Biochemist: How does a nanobody grip a site that mixes exposed hydrophobic side chains, charged groups and a glycine-rich loop offering little but backbone? That is the problem posed by this head-tail adaptor protein from Sphingomonas.

The target sequence is: MARASLATRLRERVVIQRNDRTKSGTGFVSKWVDVAPVFAEVLPIKGGGEAFAQGIQRQTEFFRVTLRFRSDVTPQHRLIWKKRGGVDQALDIRTCADPDNRGEALLIHAETGVPA

The starting nanobody is: QVQLQESGGGSVQAGGSLTLSCAASGYDLGYALIGWFRQAPGKENEGVAAIWSGTGITTYADSVKGRFTISRDNAKDTVYLRMNSLKPEDTAIYYCASLVFDLDGLDVDLYWGQGTQVTVSS

The two are predicted to dock like this:
């Protein structure tokens, strides 16, 4: 079998968060707020990323995240991966697309961020 | 076919400025992390700055923060490195490099340009 169906691959618990920024004096106050819990496929990306991380992106790992299509997720959002038996992992969204333009899935390339 | 073409290198006095360009073709820049690396004589290759071309999110090496700025013009498929307050230790061959993420797989492909010389004299 080349690939399992989307429904059988979406087994990880993920919370989508948005960053709310409000003006405060001459600057901004920001906080992450939950938008929705979703199920996702979260898979590590391997390859040239380690070479590219040396010197500029230390300790960064890349993940491919797949969830059901929705039009309200942007790179300004982030994902909180609710890992089984582990500490929550923030994943910062770096690319976000409907890979075949069929309205079925949202494909995200993410990198590890600062835990919530 | 992926191609990266650097330009803008040259010689400058310490304290001066240069802007490097990296023209990219043959792939969708929305799925790429593009960066600059440099190699001085007798030293290992080091990362300088990177930008996610789709989102504009940037990262800098500590040695260049505050002096160098990476930016993009997606209409021209070009990434820029503006280098200000140049020092002799910035002398190196500067390489454009790109990670291109596969939409169908879990691999990334790494591509390199040919390099452009930057020389900063005292």
């Amino acid at each position: 079998m080349a690939r399992a169906s989307l429904a059988t691959r979406l087994r990880e618990r993920v919370v989508i968060q948005r960053n709310d920024r409000t003006k405060s004096g001459t600057g901004f106050v920001s906080k992450w707020v939950d938008v929705a819990p979703v199920f996702a496929e979260v898979l590590p990306i391997k390859g040239g990323g380690e070479a590219f991380a040396q010197g500029i992106q230390r300790q960064t790992e890349f993940f491919r995240v797949t969830l059901r299509f929705r039009s309200d997720v942007t790179p300004q959002h982030r994902l909180i991966w609710k890992k089984r038996g582990g500490v929550d992992q923030a994943l910062d969204i770096r690319t976000c697309a409907d890979p075949d333009n069929r309205g079925e899935a949202l494909l995200i390339h993410a990198e590890t961020g600062v835990p919530a | 076919q992926v191609q990266l073409q650097e330009s803008g290198g040259g010689s400058v006095q310490a304290g001066g400025s240069l802007t490097l360009s990296c023209a990219a073709s043959g792939y969708d820049l929305g799925y790429a992390l593009i960066g600059w690396f440099r190699q001085a004589p007798g030293k290992e290759n080091e990362g300088v700055a990177a930008i996610w071309s789709g989102t504009g999110i940037t990262t800098y090496a500590d040695s260049v923060k505050g002096r160098f700025t990476i930016s993009r013009d997606n209409a021209k498929d070009t990434v820029y490195l503006r280098m200000n307050s140049l020092k002799p230790e910035d002398t190196a061959i500067y390489y454009c490099a790109s990670l291109v993420f596969d939409l169908d797989g879990l691999d990334v492909d790494l591509y390199w340009g040919q390099g452009t010389q930057v020389t900063v004299s005292s």

Structural biologist: All structures and outcomes here are computed predictions, not measurements. Numbering is sequential along each chain, rather than by an antibody scheme. Initially, the binder's L33, F37, A50, L99 and L110 surround the target's helical F52. The binder's W52 lies over the target's strands, while CDR3 runs from those strands to the loop at I45 to G48.

Biochemist: What happens in the first trial, with G30A and D102S?

Structural biologist: The modelled interface improves, and this becomes the working design. Position 30 in CDR1 only grazes target T95 either way. In CDR3, S102 makes a backbone hydrogen bond to target H109, which the aspartate merely brushed. That plausibly helps, though the substitutions are not separated.

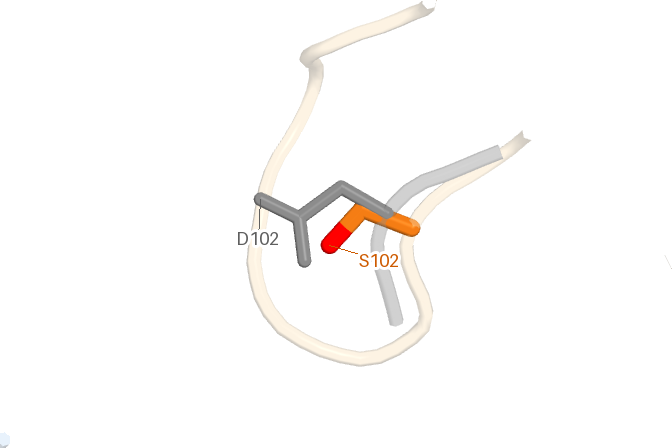
D102S in close-up, with the old side chain gray and the new one orange; target residues, blue in these views, are too distant to appear here. The close-ups each come from a single predicted structure, whose polar contacts are dashed; the discussion ignores those that don't recur across predictions.

Biochemist: What about S98A with F101W, both in CDR3?

Structural biologist: That strongly underperforms in silico, yielding no reliable binding geometry, so there are no new contacts to read. The binder's F101 had nestled among target I45, F62 and H109, where tryptophan may be too bulky.

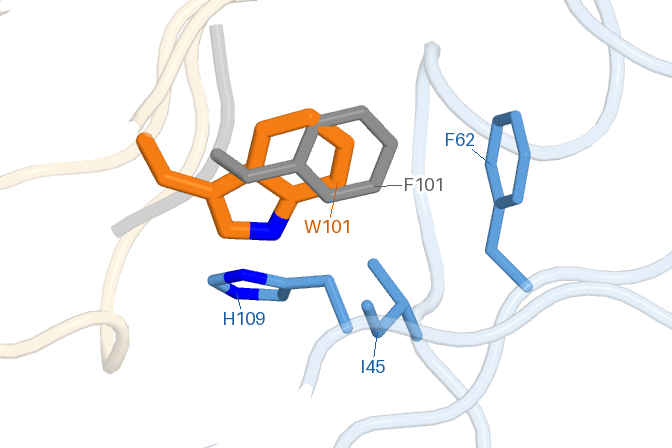
F101W beside target I45, F62 and H109.

Biochemist: And W52F in CDR2, together with V108N in CDR3?

Structural biologist: The design is predicted to bind much worse. Phenylalanine still meets target F62 and R94, but lacks an indole NH and loses the hydrogen bond to E111. N108 trades contact with target G47 for a backbone hydrogen bond to K46, which apparently does not compensate.

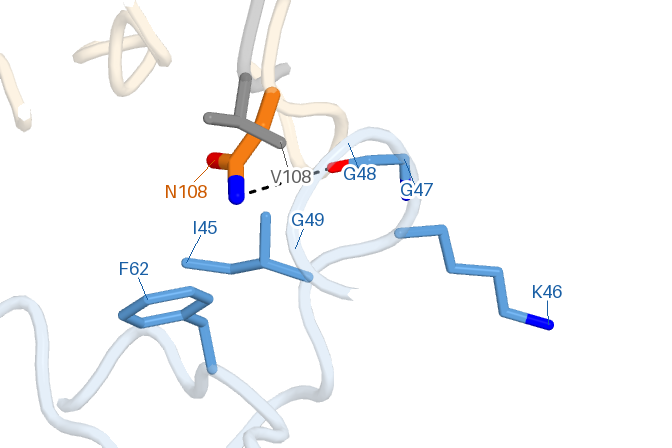
V108N with target I45 to G49 and F62.

Biochemist: How do L33Y, I57V, L103I and V108F fare?

Structural biologist: The modelled interface deteriorates. The binder's Y33 and V57 keep their predecessors' partners, I103 settles against target P99, and F108 adds target G48. Elsewhere, the binder's L99 loses G48, so the new ring may displace it, but the contacts single out no cause.

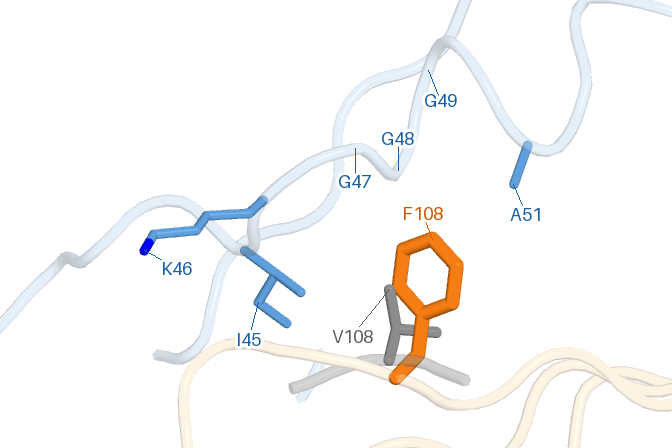
V108F with target I45 to G49 and A51.

Biochemist: What do A30R, T55N, G105T and V108A do?

Structural biologist: They are predicted to stabilize the complex, and all are carried forward. N55 in CDR2 stays against target P75 and adds a hydrogen bond to the backbone of R94. A108 exchanges valine's packing for backbone hydrogen bonds with target K46 and G48, perhaps because a small side chain lets the main chains approach. R30 remains peripheral, and T105 gives up a backbone bond to target R64.

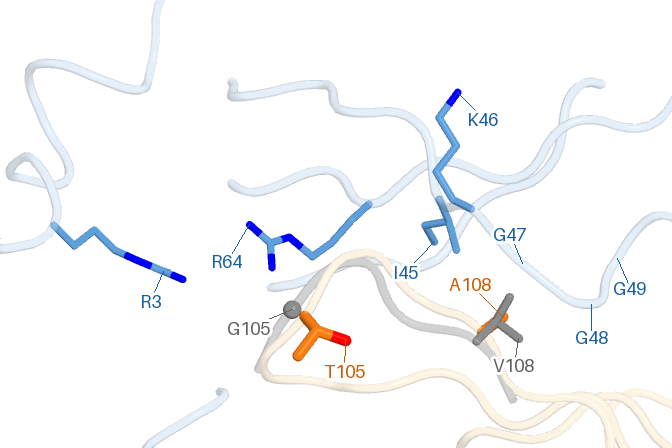
V108A and G105T with target R3, I45 to G49 and R64.

Biochemist: On that background, what about F101I and D107I?

Structural biologist: The modelled interface deteriorates sharply. I101 retains target I45 and H109 but loses F62, suggesting that a branched aliphatic group cannot fill the ring's place. I107 skims target I45 and K46, as the aspartate did.

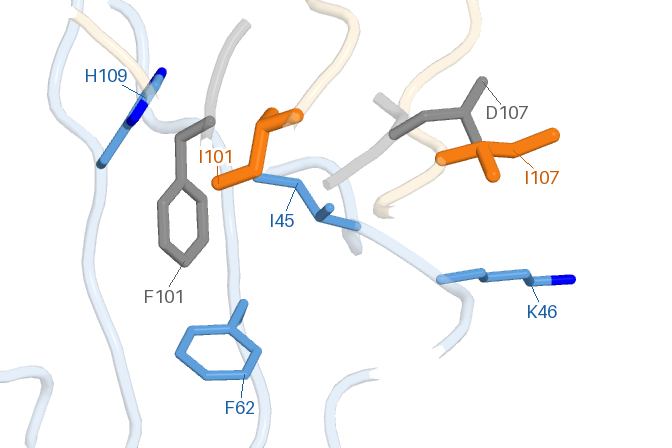
F101I and D107I with target I45, K46, F62 and H109.

Biochemist: And F101I alongside R30Y, I57W and L110F?

Structural biologist: This is predicted to bind far worse, with no dependable pose. The binder's I57 had rested against target R94, and L110 against G48 and F52. Larger rings might crowd those spots, but F101I is again a suspect.

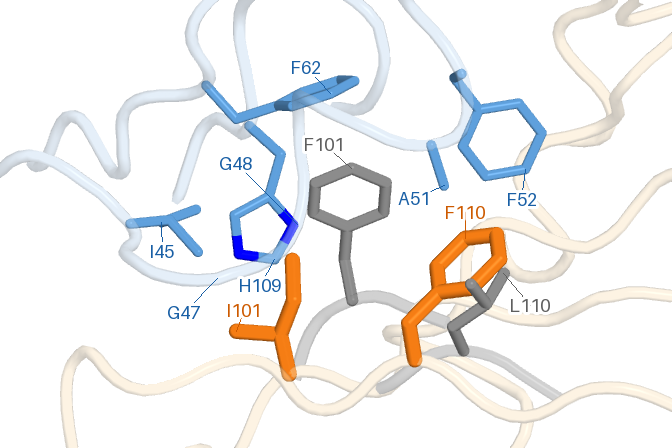
F101I and L110F with target I45, G47, G48, A51, F52, F62 and H109.

Biochemist: What comes of A50I and N55E in CDR2?

Structural biologist: They are predicted to destabilize the complex. I50 reaches the same target residues as alanine, F52 and I56. E55 loses the bond to the target's R94 backbone, possibly because a carboxylate cannot donate as an amide does. The binder's W52 also slips off target F62 and T95.

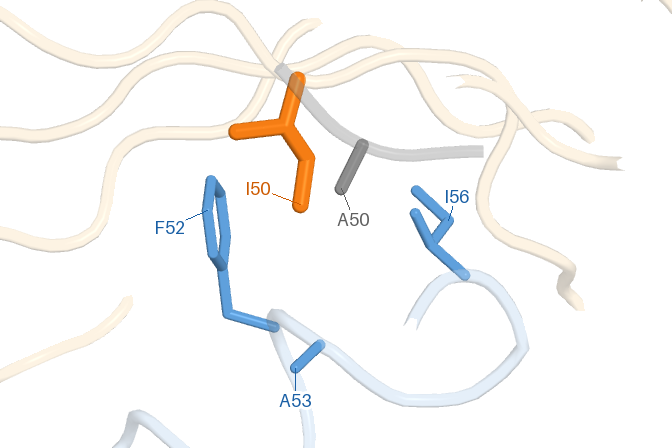
A50I beside target F52, A53 and I56.

Biochemist: How about L33M, I57T, L106F and L110V?

Structural biologist: That set underperforms heavily in silico. M33 loses target F62, and the shorter, polar T57 hardly reaches target R94. F106 and V110 keep the old contacts, but the binder's A50 leaves target F52 and N55 loses its hydrogen bond. Several small losses may add up.

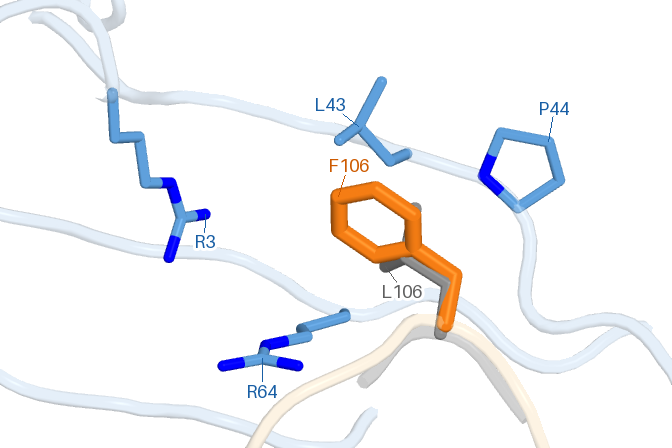
L106F with target R3, L43, P44 and R64.

Biochemist: What about L103F with T105V?

Structural biologist: The prediction is essentially unchanged, so the working design stays. F103 spreads across target R64, A97, P99 and L107 to H109, while V105 makes no lasting contact. The binder's W52 loses target T95, and A108 its bond to G48. Gains and losses may cancel: a broader footprint is not automatically better.

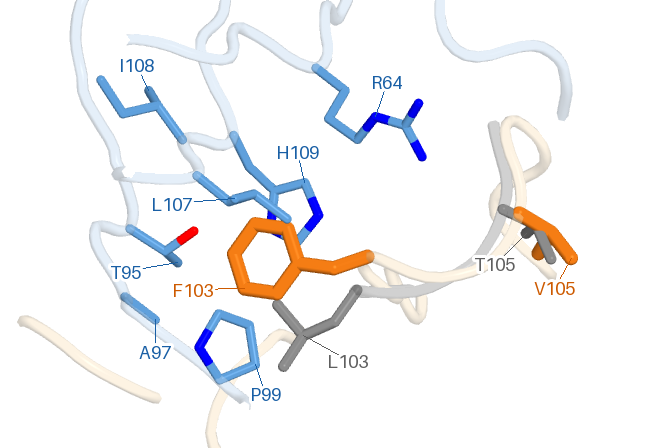
L103F and T105V with target R64, T95, A97, P99 and L107 to H109.

Biochemist: And W52Y, T59A, A97G and S102M?

Structural biologist: The design is predicted to bind worse. Y52 retains only target R94, losing F62, T95 and the hydrogen bond to E111, so a phenol seems a poor stand-in for indole. M102 loses the bond to target H109. The binder's positions 59 and 97 make only marginal contact before and after.

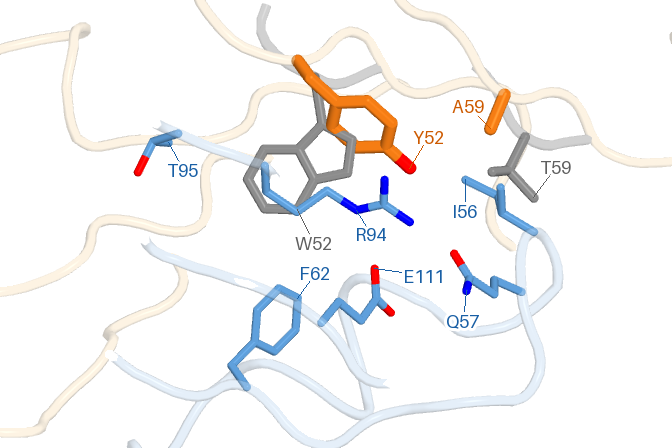
W52Y and T59A with target I56, Q57, F62, R94, T95 and E111.

Biochemist: What happens with A50Y and L106Y?

Structural biologist: The modelled interface deteriorates. Y50 adds target F62 and a hydrogen bond to E111. Y106, however, turns to target R3, abandoning L43, R64 and the backbone pairing with K46, while the binder's A108 loses its bond to G48. Loosening that loop plausibly outweighs the gains.

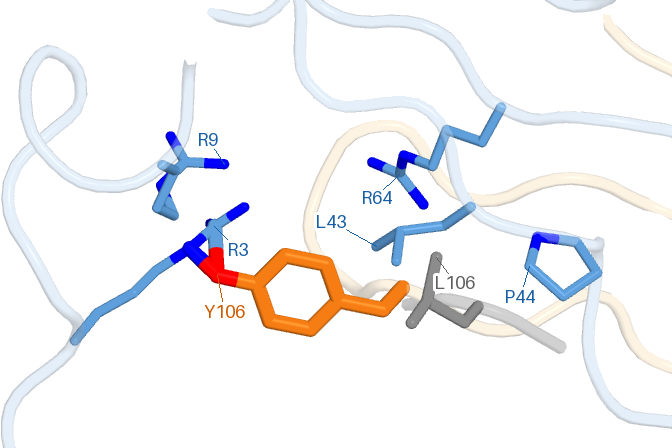
L106Y with target R3, R9, L43, P44 and R64.

Biochemist: And L106D with D107Y?

Structural biologist: The pair outperforms the working design in silico and replaces it. D106 keeps target L43 and the backbone pairing with K46, and adds a salt bridge to that lysine. Y107 lies against target K46 and G47, which the old aspartate scarcely engaged. The binder's S102 and L103 also gain backbone bonds to target R64. Moving the negative charge along one position seems to suit the lysine, though the new ring may contribute too.

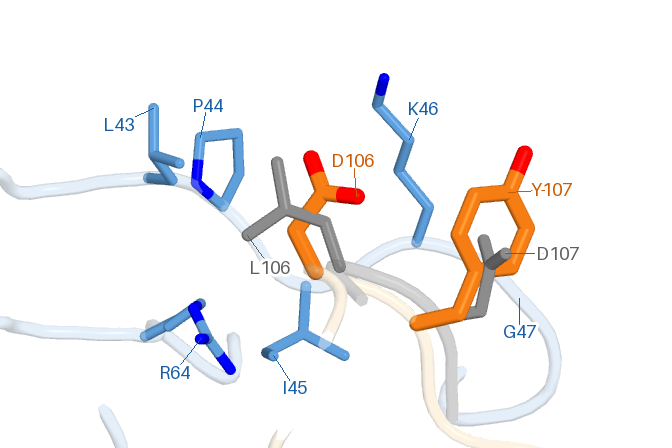
L106D and D107Y with target L43 to G47 and R64.

Biochemist: From there, what do F101S and Y107W do?

Structural biologist: They are predicted to destabilize the complex severely. S101 hydrogen-bonds to target H109 but leaves I45 and F62, probably a poor exchange for nonpolar packing. W107 keeps target K46 but loses G47, and the binder's W52 loses its bond to E111.

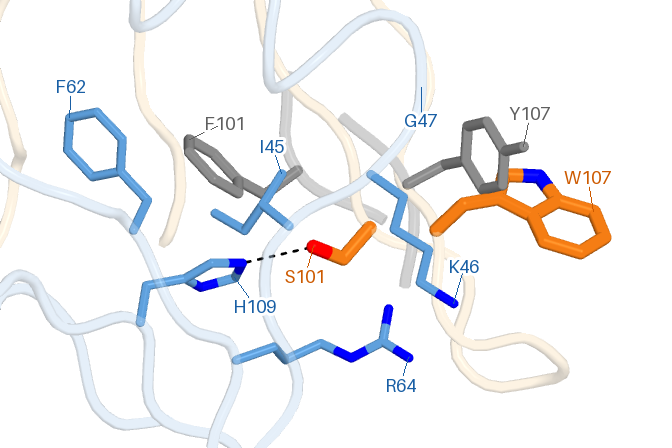
F101S and Y107W with target I45 to G47, F62, R64 and H109.

Biochemist: How do G35E in CDR1 and W52Q fare?

Structural biologist: The design is predicted to bind far worse. Q52 hydrogen-bonds to target R94 but loses F62, T95 and E111. E35 reaches target F52 and I56, bonding to the latter's backbone, yet placing a charge among hydrophobic groups is likely costly.

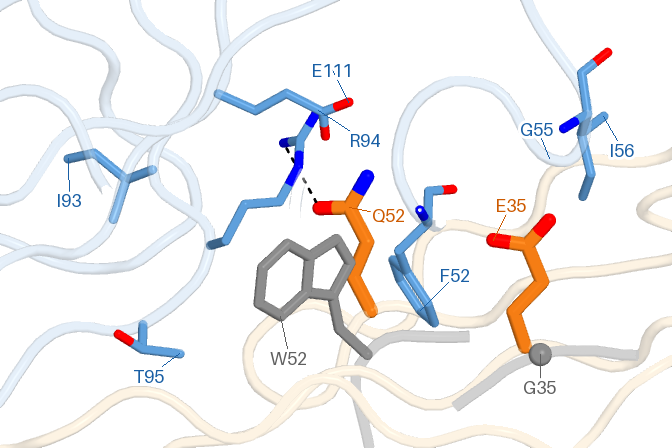
W52Q and G35E with target F52, G55, I56, I93 to T95 and E111.

Biochemist: What about Y31K, F101L, S102T and D104E?

Structural biologist: The modelled interface deteriorates greatly. K31 loses tyrosine's contacts with target T95 and A97. L101, like isoleucine earlier, misses target F62. T102 gives up backbone bonds to target R64 and H109, while position 104 stays marginal. Any of these losses could matter.

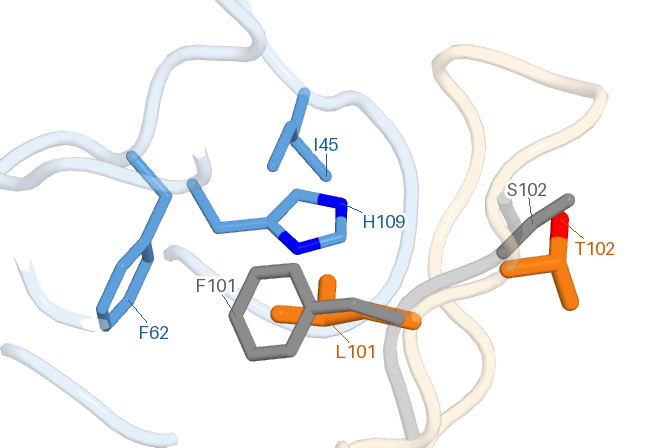
F101L and S102T with target I45, F62 and H109.

Biochemist: And G35F, T59I, S98A and D106G?

Structural biologist: They underperform by a wide margin in silico. G106 forfeits target L43 and both the salt bridge and backbone pairing with K46. F35 and I59 press against target F52, but the binder's A97 and L99 lose it, suggesting that added bulk displaces existing packing. A98 loses serine's faint contact there.

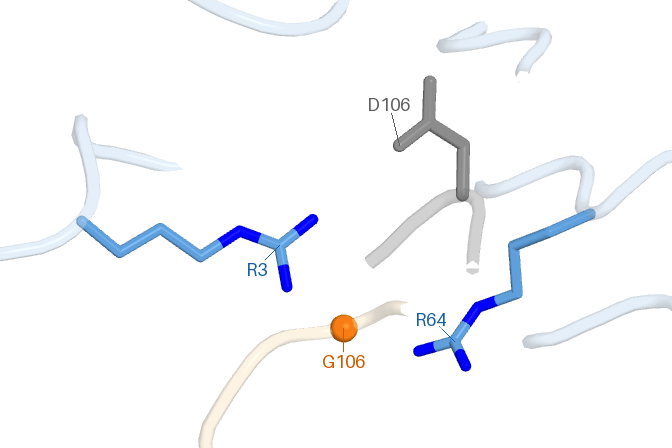
D106G with target R3 and R64, the old binder laid onto the new pose.

Biochemist: What is the effect of A97Y and A108L?

Structural biologist: The complex is predicted to be strongly destabilized, and the pose shifts. Y97 meets target I56 instead of F52. L108 adds contacts with target I45, G47 and F62 but loses the backbone bond to G48, and the binder's L33 leaves target F52 and F62. The larger side chains may push the binder out of register.

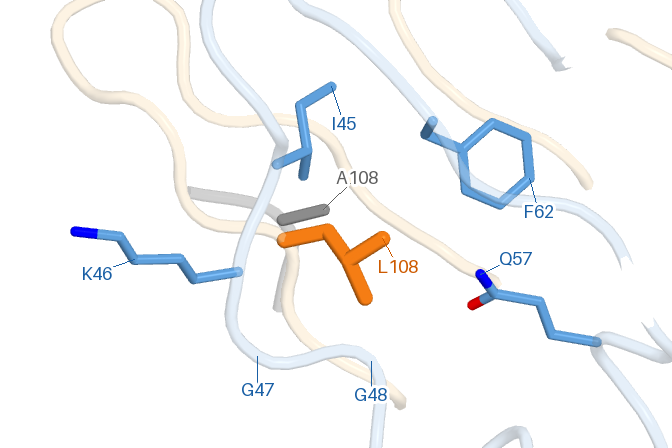
A108L with target I45 to G48, Q57 and F62.

Biochemist: Which design comes out best overall?

Structural biologist: The one from the L106D and D107Y trial, which also carries G30R, T55N, D102S, G105T and V108A relative to the start. It is predicted to bind far better than the starting nanobody, with a confidently modelled interface.

Its sequence is: QVQLQESGGGSVQAGGSLTLSCAASGYDLRYALIGWFRQAPGKENEGVAAIWSGNGITTYADSVKGRFTISRDNAKDTVYLRMNSLKPEDTAIYYCASLVFSLDTDYADLYWGQGTQVTVSS

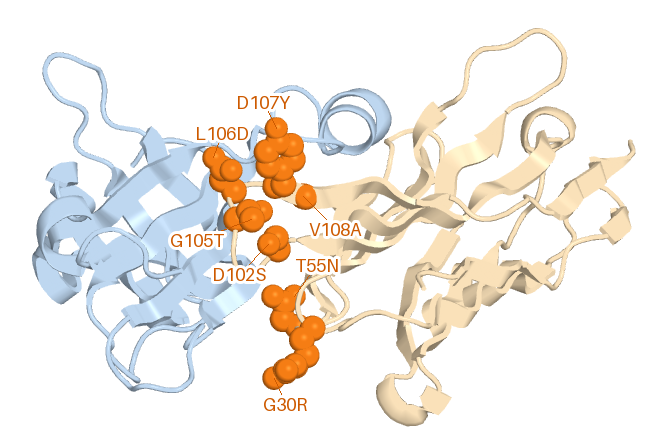
The whole final complex, with the target pale blue, the binder pale orange and side chains that differ from the start as orange spheres.

Biochemist: So what does this target want from a binder?

Structural biologist: Substitutions always come in groups, so individual preferences are inferences. The predictions favor a snug nonpolar cradle for target F52, formed by the binder's L33, F37, A50, A97, L99 and L110. They favor phenylalanine at binder position 101, against target I45, F62 and H109, and tryptophan at 52, covering F62, R94 and T95 while bonding to E111. Every design replacing either aromatic underperforms in silico. Nearby, the binder's Y31 covers target T95 and A97, and I57 rests against R94.

Around that core, they favor well-placed polar partners: an amide at binder position 55 for the target's R94 backbone, and serine at 102, where the CDR3 backbone meets target H109 and R64. For the target's K46 to G48 loop, they favor aspartate at 106, tyrosine at 107 and a small residue at 108 that allows backbone pairing. What they disfavor is extra bulk or charge beside target F52, large side chains at binder position 108, and new contacts bought at the cost of that backbone pairing.